# Designing a minibinder against bacterial gluconokinase

Our target is a bacterial gluconokinase: MTSTTTIVIVMGIAGTGKTTLGKALARTLNWTFYEGDDLHPAANIVKMARGQPLTDADRVPWLQRLAQVINQCLAQQQSAVITCSALKAAYRKRLQQSPAVQFVYLTGSRALIQQRLQQRQDHFMTAQLLDSQLATLEEPDDALRLDIAQSLDAMVQQVCRWLEVDGQDCSS

We start from this minibinder: ERKELSPEQRRELPRILLEGLDYVEELERKFEEDPDDARVAEQARKGVAFFERQVRKYGTGYGPDFAAERLERIVRAYERRHA

A model of the two together, with the target as the first chain:
């Protein structure tokens, strides 16, 4: 890891805390934060508003928008943290626009993830959603693997060491 | 007549639907495979209650109402078979 521009994508299934870590990491590093789900095109929003789930084909223009954001950040020498579940290797390949793009993979035990999903007041979905997400997940080979049982601060420090960036702990 | 969503609600609602609609589709598939599965019917009932709460928060015409309607079909079909 160098002092050059870096894009960190925080990935993992629902309930692993991607947004929480991503915001904390961006704050610590003084990098821009992007919530990947905010980049869905209007057509996807309309389709879901009609009660229809998104297909892989629907996700292509969304991934293209994410890739455009990545390329803009690289062109402007603006390091960034982006959240994206990125469960399939094909999705990650579309986002890997440069060696400067690096993945952080949040993972944990089924029991811990299930517990966290239950705390979201959406209990009826927890077991089924988790199994569906785990069946979809193609675990990355070339990513920093973070165990979500760790504290937020410990995970931030682990990412900073992995990036060879000496970030300051603003929460202390 | 649609309720106007706040900017925050416009960001929140798609996230609810991204995962919720996949679950609705999963329950529909399971019910088609085994229409006598009481657990699927129970989960569909809970899903109706969940999406009706979202309708109260966000209004009709934004997706939760259509999701609830899809799950209600499962519940009604199950109850008819077991009446």
């Amino acid at each position: 890891m160098t002092s050059t521009t870096t894009i960190v994508i925080v990935m993992g299934i629902a309930g692993t805390g991607k947004t929480t870590l991503g915001k904390a990491l961006a704050r610590t590093l003084n990098w821009t934060f992007y919530e990947g789900d905010d980049l869905h095109p209007a057509a996807n929003i309309v389709k879901m508003a009609r009660g229809q789930p998104l297909t892989d084909a629907d996700r292509v223009p969304w991934l293209q928008r994410l890739a455009q954001v990545i390329n803009q950040c690289l062109a402007q020498q603006q390091s960034a943290v982006i959240t994206c579940s990125a469960l399939k290797a094909a999705y990650r390949k579309r986002l890997q626009q440069s060696p400067a793009v690096q993945f952080v993979y949040l993972t944990g035990s089924r029991a811990l993830i299930q517990q966290r999903l239950q705390q979201r007041q959406d209990h009826f979905m927890t077991a089924q959603l988790l199994d569906s997400q785990l069946a979809t997940l193609e675990e990355p080979d070339d990513a920093l693997r973070l165990d979500i049982a760790q504290s937020l601060d410990a995970m931030v420090q682990q990412v900073c060491r992995w990036l060879e960036v000496d970030g300051q702990d603003c929460s202390s | 007549e649609r309720k106007e969503l706040s900017p925050e609600q416009r960001r929140e609602l798609p996230r609810i639907l991204l995962e919720g609609l996949d679950y609705v589709e999963e329950l529909e598939r399971k019910f088609e495979e085994d229409p006598d599965d009481a657990r699927v019917a129970e989960q569909a009932r809970k899903g109706v209650a969940f999406f009706e709460r979202q309708v109260r928060k966000y209004g009709t015409g934004y997706g939760p109402d259509f999701a609830a309607e899809r799950l209600e079909r499962i519940v009604r079909a199950y109850e008819r078979r077991h009446a």

Every structure and every change in binding here comes from computation, and none has been measured.

## Helices 1 and 2, from the target's acidic patch to its F124

Round 1 is R15E. The binder's R15, on helix 1, lies against target E35 and forms salt bridges with E35 and D38. Given R15E, the model expects weaker binding. It cannot place the variant reliably, but the likely reason is simple: we have put a negative charge where a positive one was pairing with acids. The starting design remains the running best.

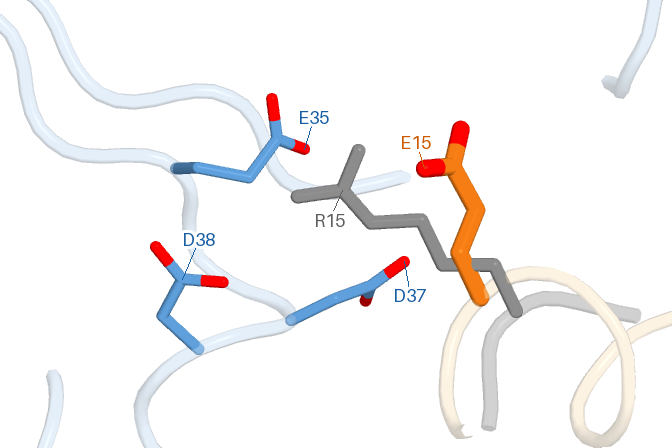
R15E near target E35, D37 and D38, with the old side chain in gray, the new one in orange and target residues in blue. Here and below, any dashes link polar atoms that lie close in one sampled model; the text goes by what most predictions agree on, which may be fewer bonds.

Round 2 takes us to helix 2 with K46R, where the lysine only grazes target F124. The variant shows reduced predicted binding, so we keep K46. No dependable pose emerges, and since the charge is preserved and the old contact is so light, the contacts do not explain the loss.

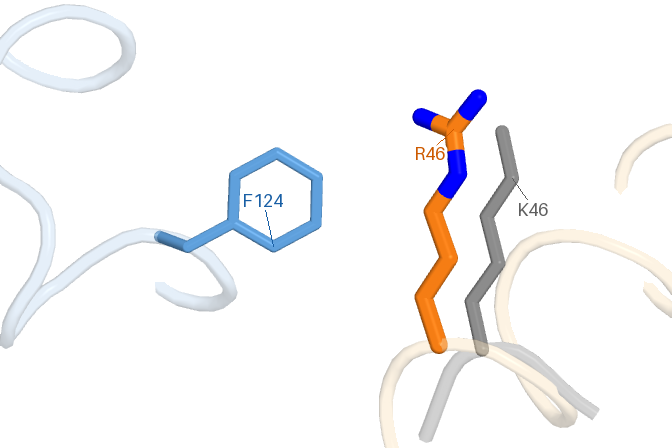
K46R beside target F124.

Round 3 pairs two substitutions on helix 1, Y23Q/E33R. The binder's Y23 rests on target F124 and Q128, while its E33 has no lasting contact. So here's the deal: this variant is predicted to bind better, and it becomes the running best, with both substitutions carried forward.

Q23 now meets target F124 and L129, and R33 stays clear of the target. Elsewhere, binder R11, R15 and L71 pick up contacts with target D38, D37 and F124, respectively. Perhaps the slimmer glutamine lets the helices settle closer, or perhaps a less negative binder suits this acidic site. We cannot credit either substitution alone.

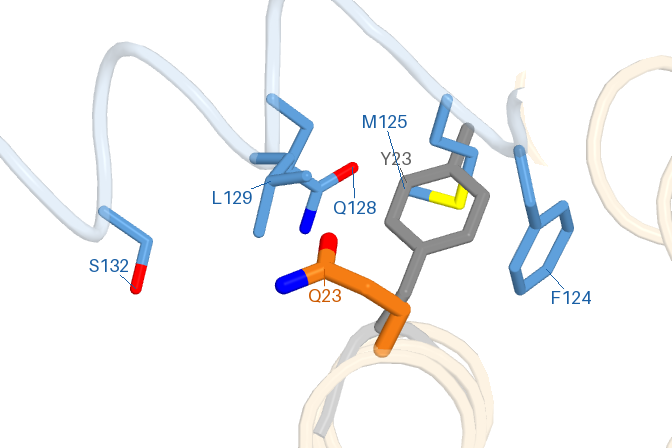
Y23Q among target F124, M125, Q128, L129 and S132.

Round 4 is L21H/Q23L. Binder L21 nestles against target M48, G51, Q52 and P53, and binder Q23 against F124 and L129. By the calculation, the pair appears to compromise binding severely, and we drop it. The variant has no trustworthy pose. A polar histidine ring may fit poorly where leucine was packed, or position 23 may need a polar group, which both tyrosine and glutamine offer.

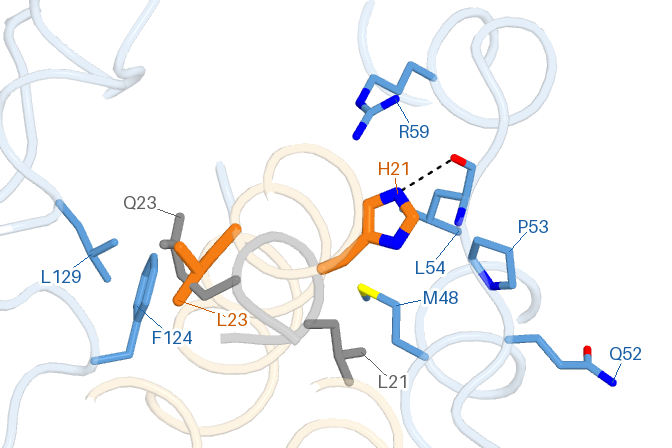
L21H/Q23L with target M48, Q52, P53, F124 and L129.

## Helix 2 at the margins of the interface

Round 5 is Q43E/Q54M. Binder Q43 brushes target F124, M125 and Q128, and binder Q54 touches nothing consistently. With these substitutions, the modelled interaction is essentially undisturbed, and the running best stands. E43 settles against target T126, while binder R15 loses its contact with target D37, which looks like a roughly even trade.

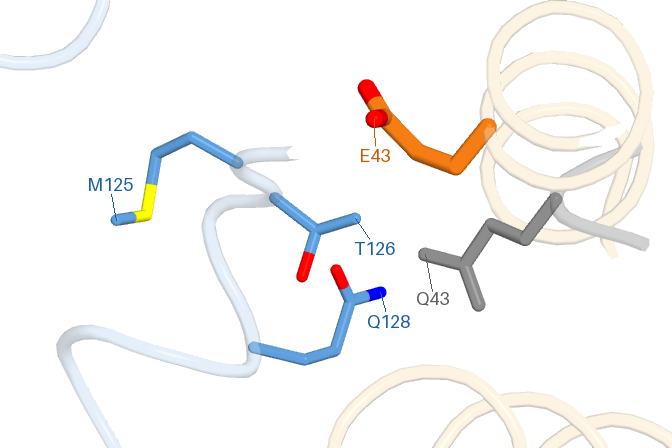
Q43E near target M125, T126 and Q128.

Round 6 takes Q54M alone, replacing that glutamine with no regular partner on the target. For this binder, Q54M is predicted to hinder binding greatly, so Q54 stays. The model finds no convincing arrangement for the complex. The contacts offer no explanation, and we cannot simply say that methionine never fits here, because it is tolerated alongside Q43E.

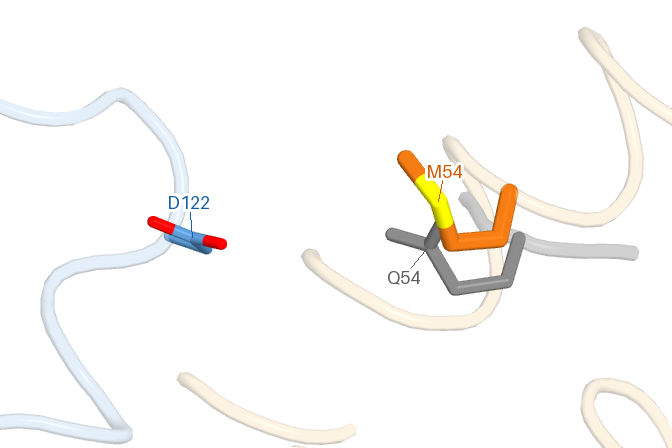
Q54M shown with target D122.

Round 7 takes the other half, Q43E, at the glutamine that skims target F124, M125 and Q128. Given Q43E, the model expects about the same binding, and we do not carry it forward. E43 again meets target T126. Binder Q23 gains hydrogen bonds to the backbone of target F124 and T126, and binder K30 reaches target Q128. But binder R11 and R15 give up their packing against target D38 and D37. Gains at one end of the interface seem to be paid for at the other.

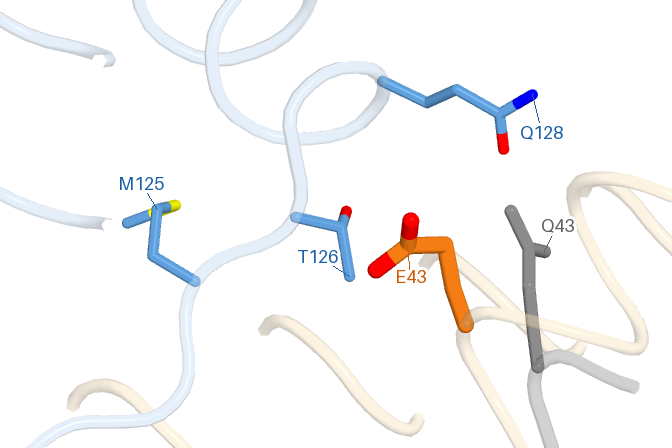
Q43E alone, with target M125, T126 and Q128.

## Contacts across the three helices

Round 8 is R11Y, on helix 1, where the arginine leans on target D38. The R11Y variant shows reduced binding in the prediction, and we keep R11. The tyrosine makes only glancing contact with D38. A flexible, positive side chain probably suits that carboxylate better than a stiff, neutral ring does.

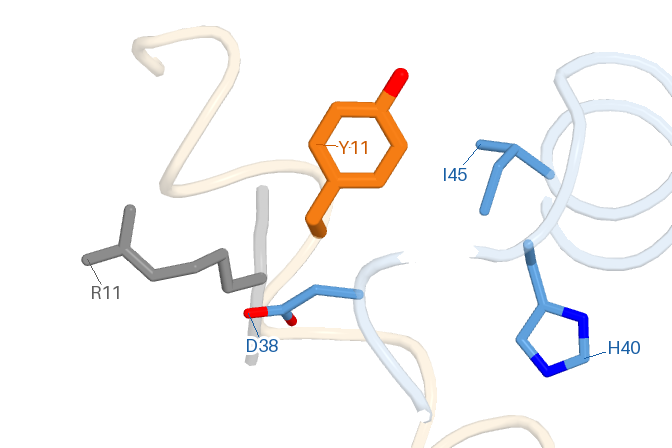
R11Y near target D38, H40 and I45.

Round 9 is F50M. From helix 2, the binder's F50 lies across a target loop at D122, H123 and F124. Here's how that plays out: predicted binding is far worse, and F50 stays. We have no reliable pose to inspect. Methionine is hydrophobic too, so my inference is that this loop favors the broad, flat face of a ring, which a flexible chain cannot supply.

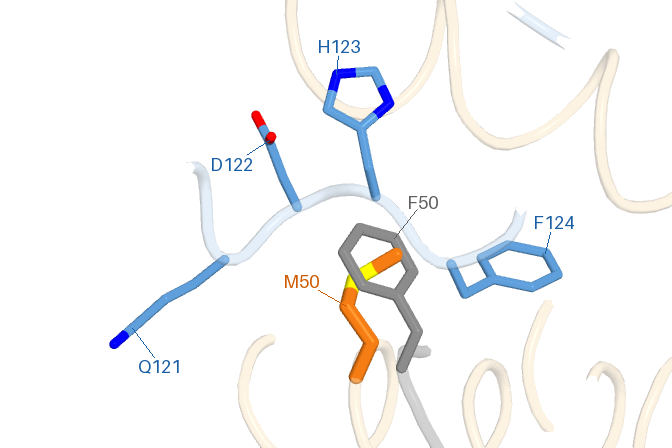
F50M against target Q121, D122, H123 and F124.

Round 10 is E4R/Q54M. Neither E4, in the binder's opening loop, nor its Q54 keeps any regular contact with the target. By the calculation, this pair appears to damage binding badly, and we set it aside. The placement is uncertain, and again the contacts give no reason. Q54M alone brings a similarly large loss, so we learn only that E4R does not rescue it.

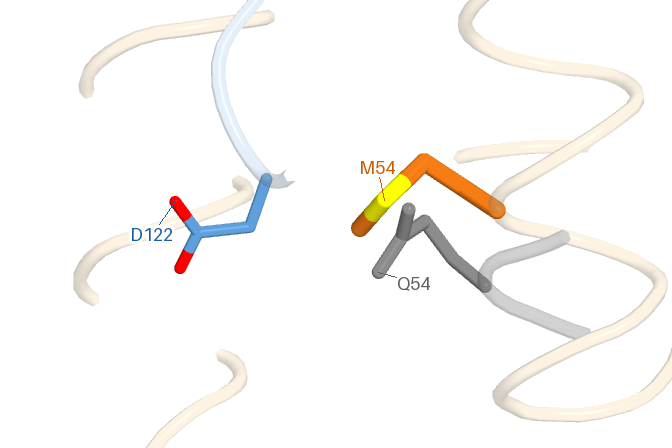
Q54M, from the E4R/Q54M variant, with target D122.

Round 11 moves to helix 3 with F66L/R76E. Binder F66 sits against target R50, and binder R76 has no persistent partner. With these substitutions, the predicted interaction is undermined, and we keep neither. L66 still reaches R50, and E76 remains out of contact. Leucine may lose the attraction between an aromatic ring and arginine's positive charge, or the added negative charge may be unwelcome. This round cannot separate the two.

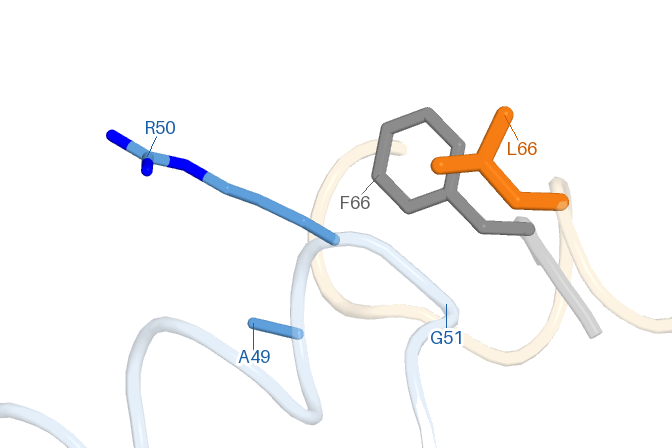
F66L beside target A49, R50 and G51.

## Helix 1 around target M48

Round 12 is P14L. The proline sits within the binder's helix 1 and touches target I45. For this binder, P14L helps predicted binding by a large margin, and it joins Y23Q/E33R in the running best.

L14 lies against target D37 and M48, and its neighbors rearrange. Binder R11 gains a salt bridge with target D38. Binder R15 leaves target D37 and forms a salt bridge with D122, although this brings it near the positive charge of target R120. Binder L18 loses its contact with target H40. Leucine offers a longer hydrophobic side chain and restores the backbone NH that proline lacks, so better packing and a more regular helix may both contribute.

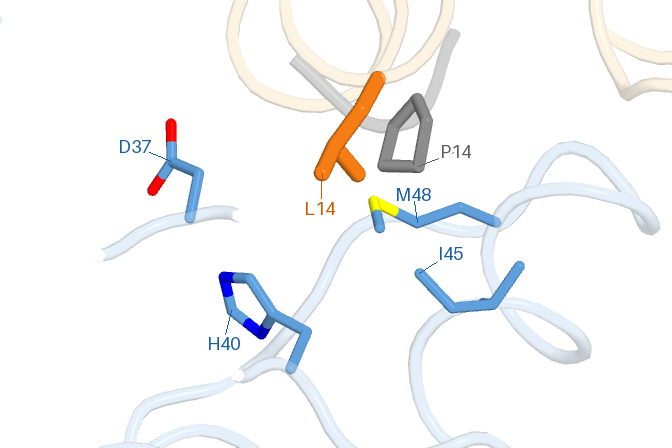
P14L among target D37, H40, I45 and M48.

Round 13 is L21F/V24A. Binder L21 is still tucked against target M48, G51, Q52 and P53, while binder V24 makes no sustained contact. Given this pair, the model expects greatly diminished binding, so the running best is unchanged. No clear pose emerges. Both variants that put a ring at position 21 fare badly, suggesting a site shaped for leucine. Each carries a second substitution, though, and V24A could loosen the binder's own core.

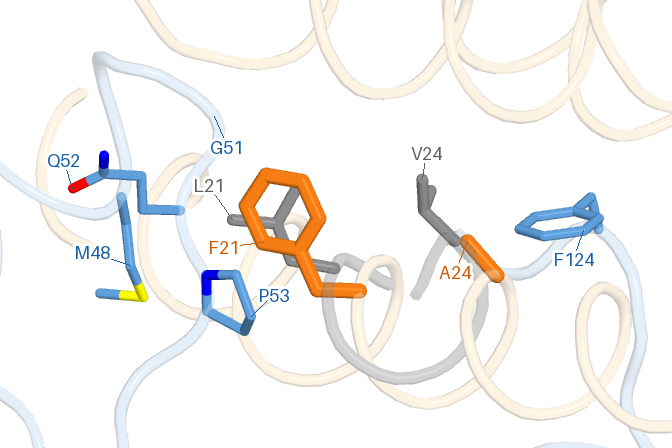
L21F/V24A with target M48, G51, Q52, P53 and F124.

## Around the target loop at D122 and F124

Round 14 is R15Y/G47F. Binder R15 now pairs with target D122, close to R120, and binder G47, on helix 2, scarcely reaches target F124. The variant shows sharply reduced predicted binding, and we discard it.

Y15 contacts target A14, Q121 and L129 and hydrogen-bonds to Q133, while F47 meets target M125 and Q128. Further contacts appear, including a hydrogen bond from binder Q23 to target S132. However, the salt bridge to D122 is gone, as are the bridge from binder E19 to target R120 and Q23's packing against target F124. The rings may push the binder into a position where the new contacts cannot repay those losses.

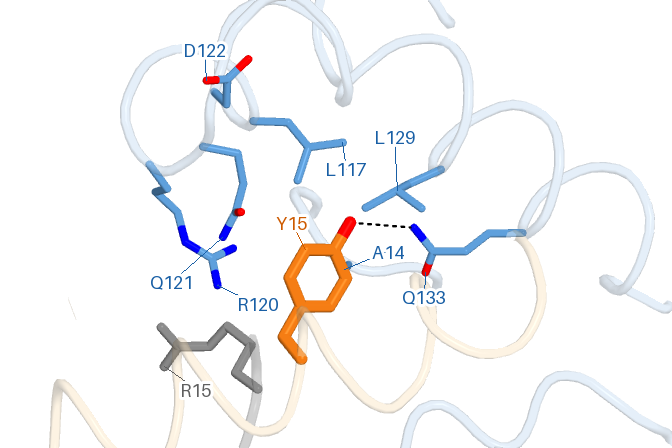
R15Y with target A14, R120, Q121, D122, L129 and Q133.

Round 15 is R11F/L27W, both on helix 1. Binder R11 has its salt bridge with target D38, and binder L27 rests on target F124 and M125. Here's the story with this variant: it is computed to bind worse, so we keep neither substitution. F11 lies against target E35 instead, and W27 retains the leucine's partners while adding Q128. Losing the salt bridge is a plausible cause, in line with R11Y, although the tryptophan may share the blame.

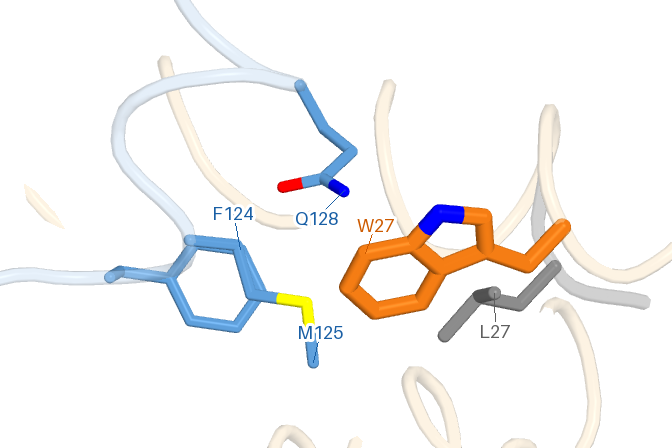
L27W beside target F124, M125 and Q128.

Round 16 is F50K/L71F. Binder F50 covers target D122, H123 and F124, and binder L71, on helix 3, lightly touches F124. According to the prediction, the pair appears to compromise binding severely, and the running best holds. The model cannot settle on a pose. Lysine could in principle pair with D122, but as with F50M, losing the ring probably matters more. The effect of L71F is not isolated.

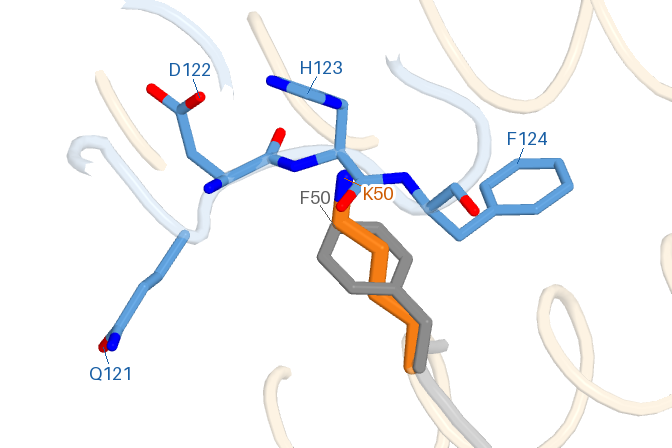
F50K laid onto the earlier design's pose, with target Q121, D122, H123 and F124.

## The whole interface

The best design overall carries P14L/Y23Q/E33R and is predicted to bind far better than the start, with a confidently modelled interface.

Here is its sequence: ERKELSPEQRRELLRILLEGLDQVEELERKFERDPDDARVAEQARKGVAFFERQVRKYGTGYGPDFAAERLERIVRAYERRHA

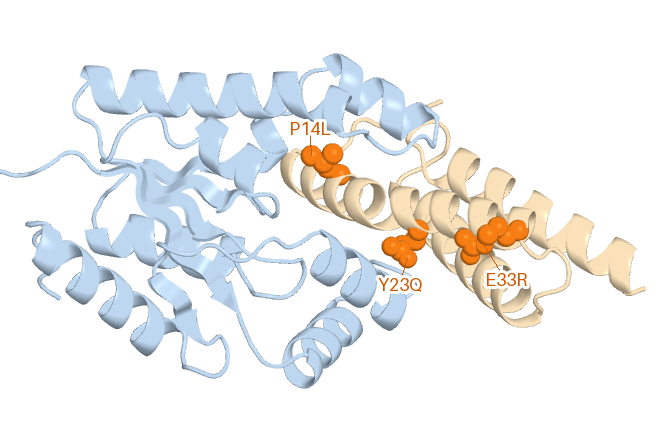
The final complex, with the target in pale blue, the binder in pale orange and side chains that differ from the start as orange spheres.

So what does this target want? Around its M48, the predictions favor aliphatic side chains on helix 1: binder L14, L17, L18 and L21, with the clearest evidence for L14. Nearby, binder G63 and R70 hydrogen-bond to the backbone of target A49 and G51, and the ring of binder F66 rests on target R50.

At the target loop from D122 to M125, they favor phenylalanine at binder position 50, accompanied by hydrophobic L27 and F51. Glutamine serves at position 23, though its benefit is never separated from that of E33R. They also favor complementary charges: arginines at binder positions 11 and 15 for target D38 and D122, and binder E19 for target R120.

The predictions argue against trading those arginines for acids or aromatics, removing the ring at position 50 and, more tentatively, putting a ring at position 21. They also favor leaving binder K46 and Q54 alone, since even a residue with little target contact can be costly to change.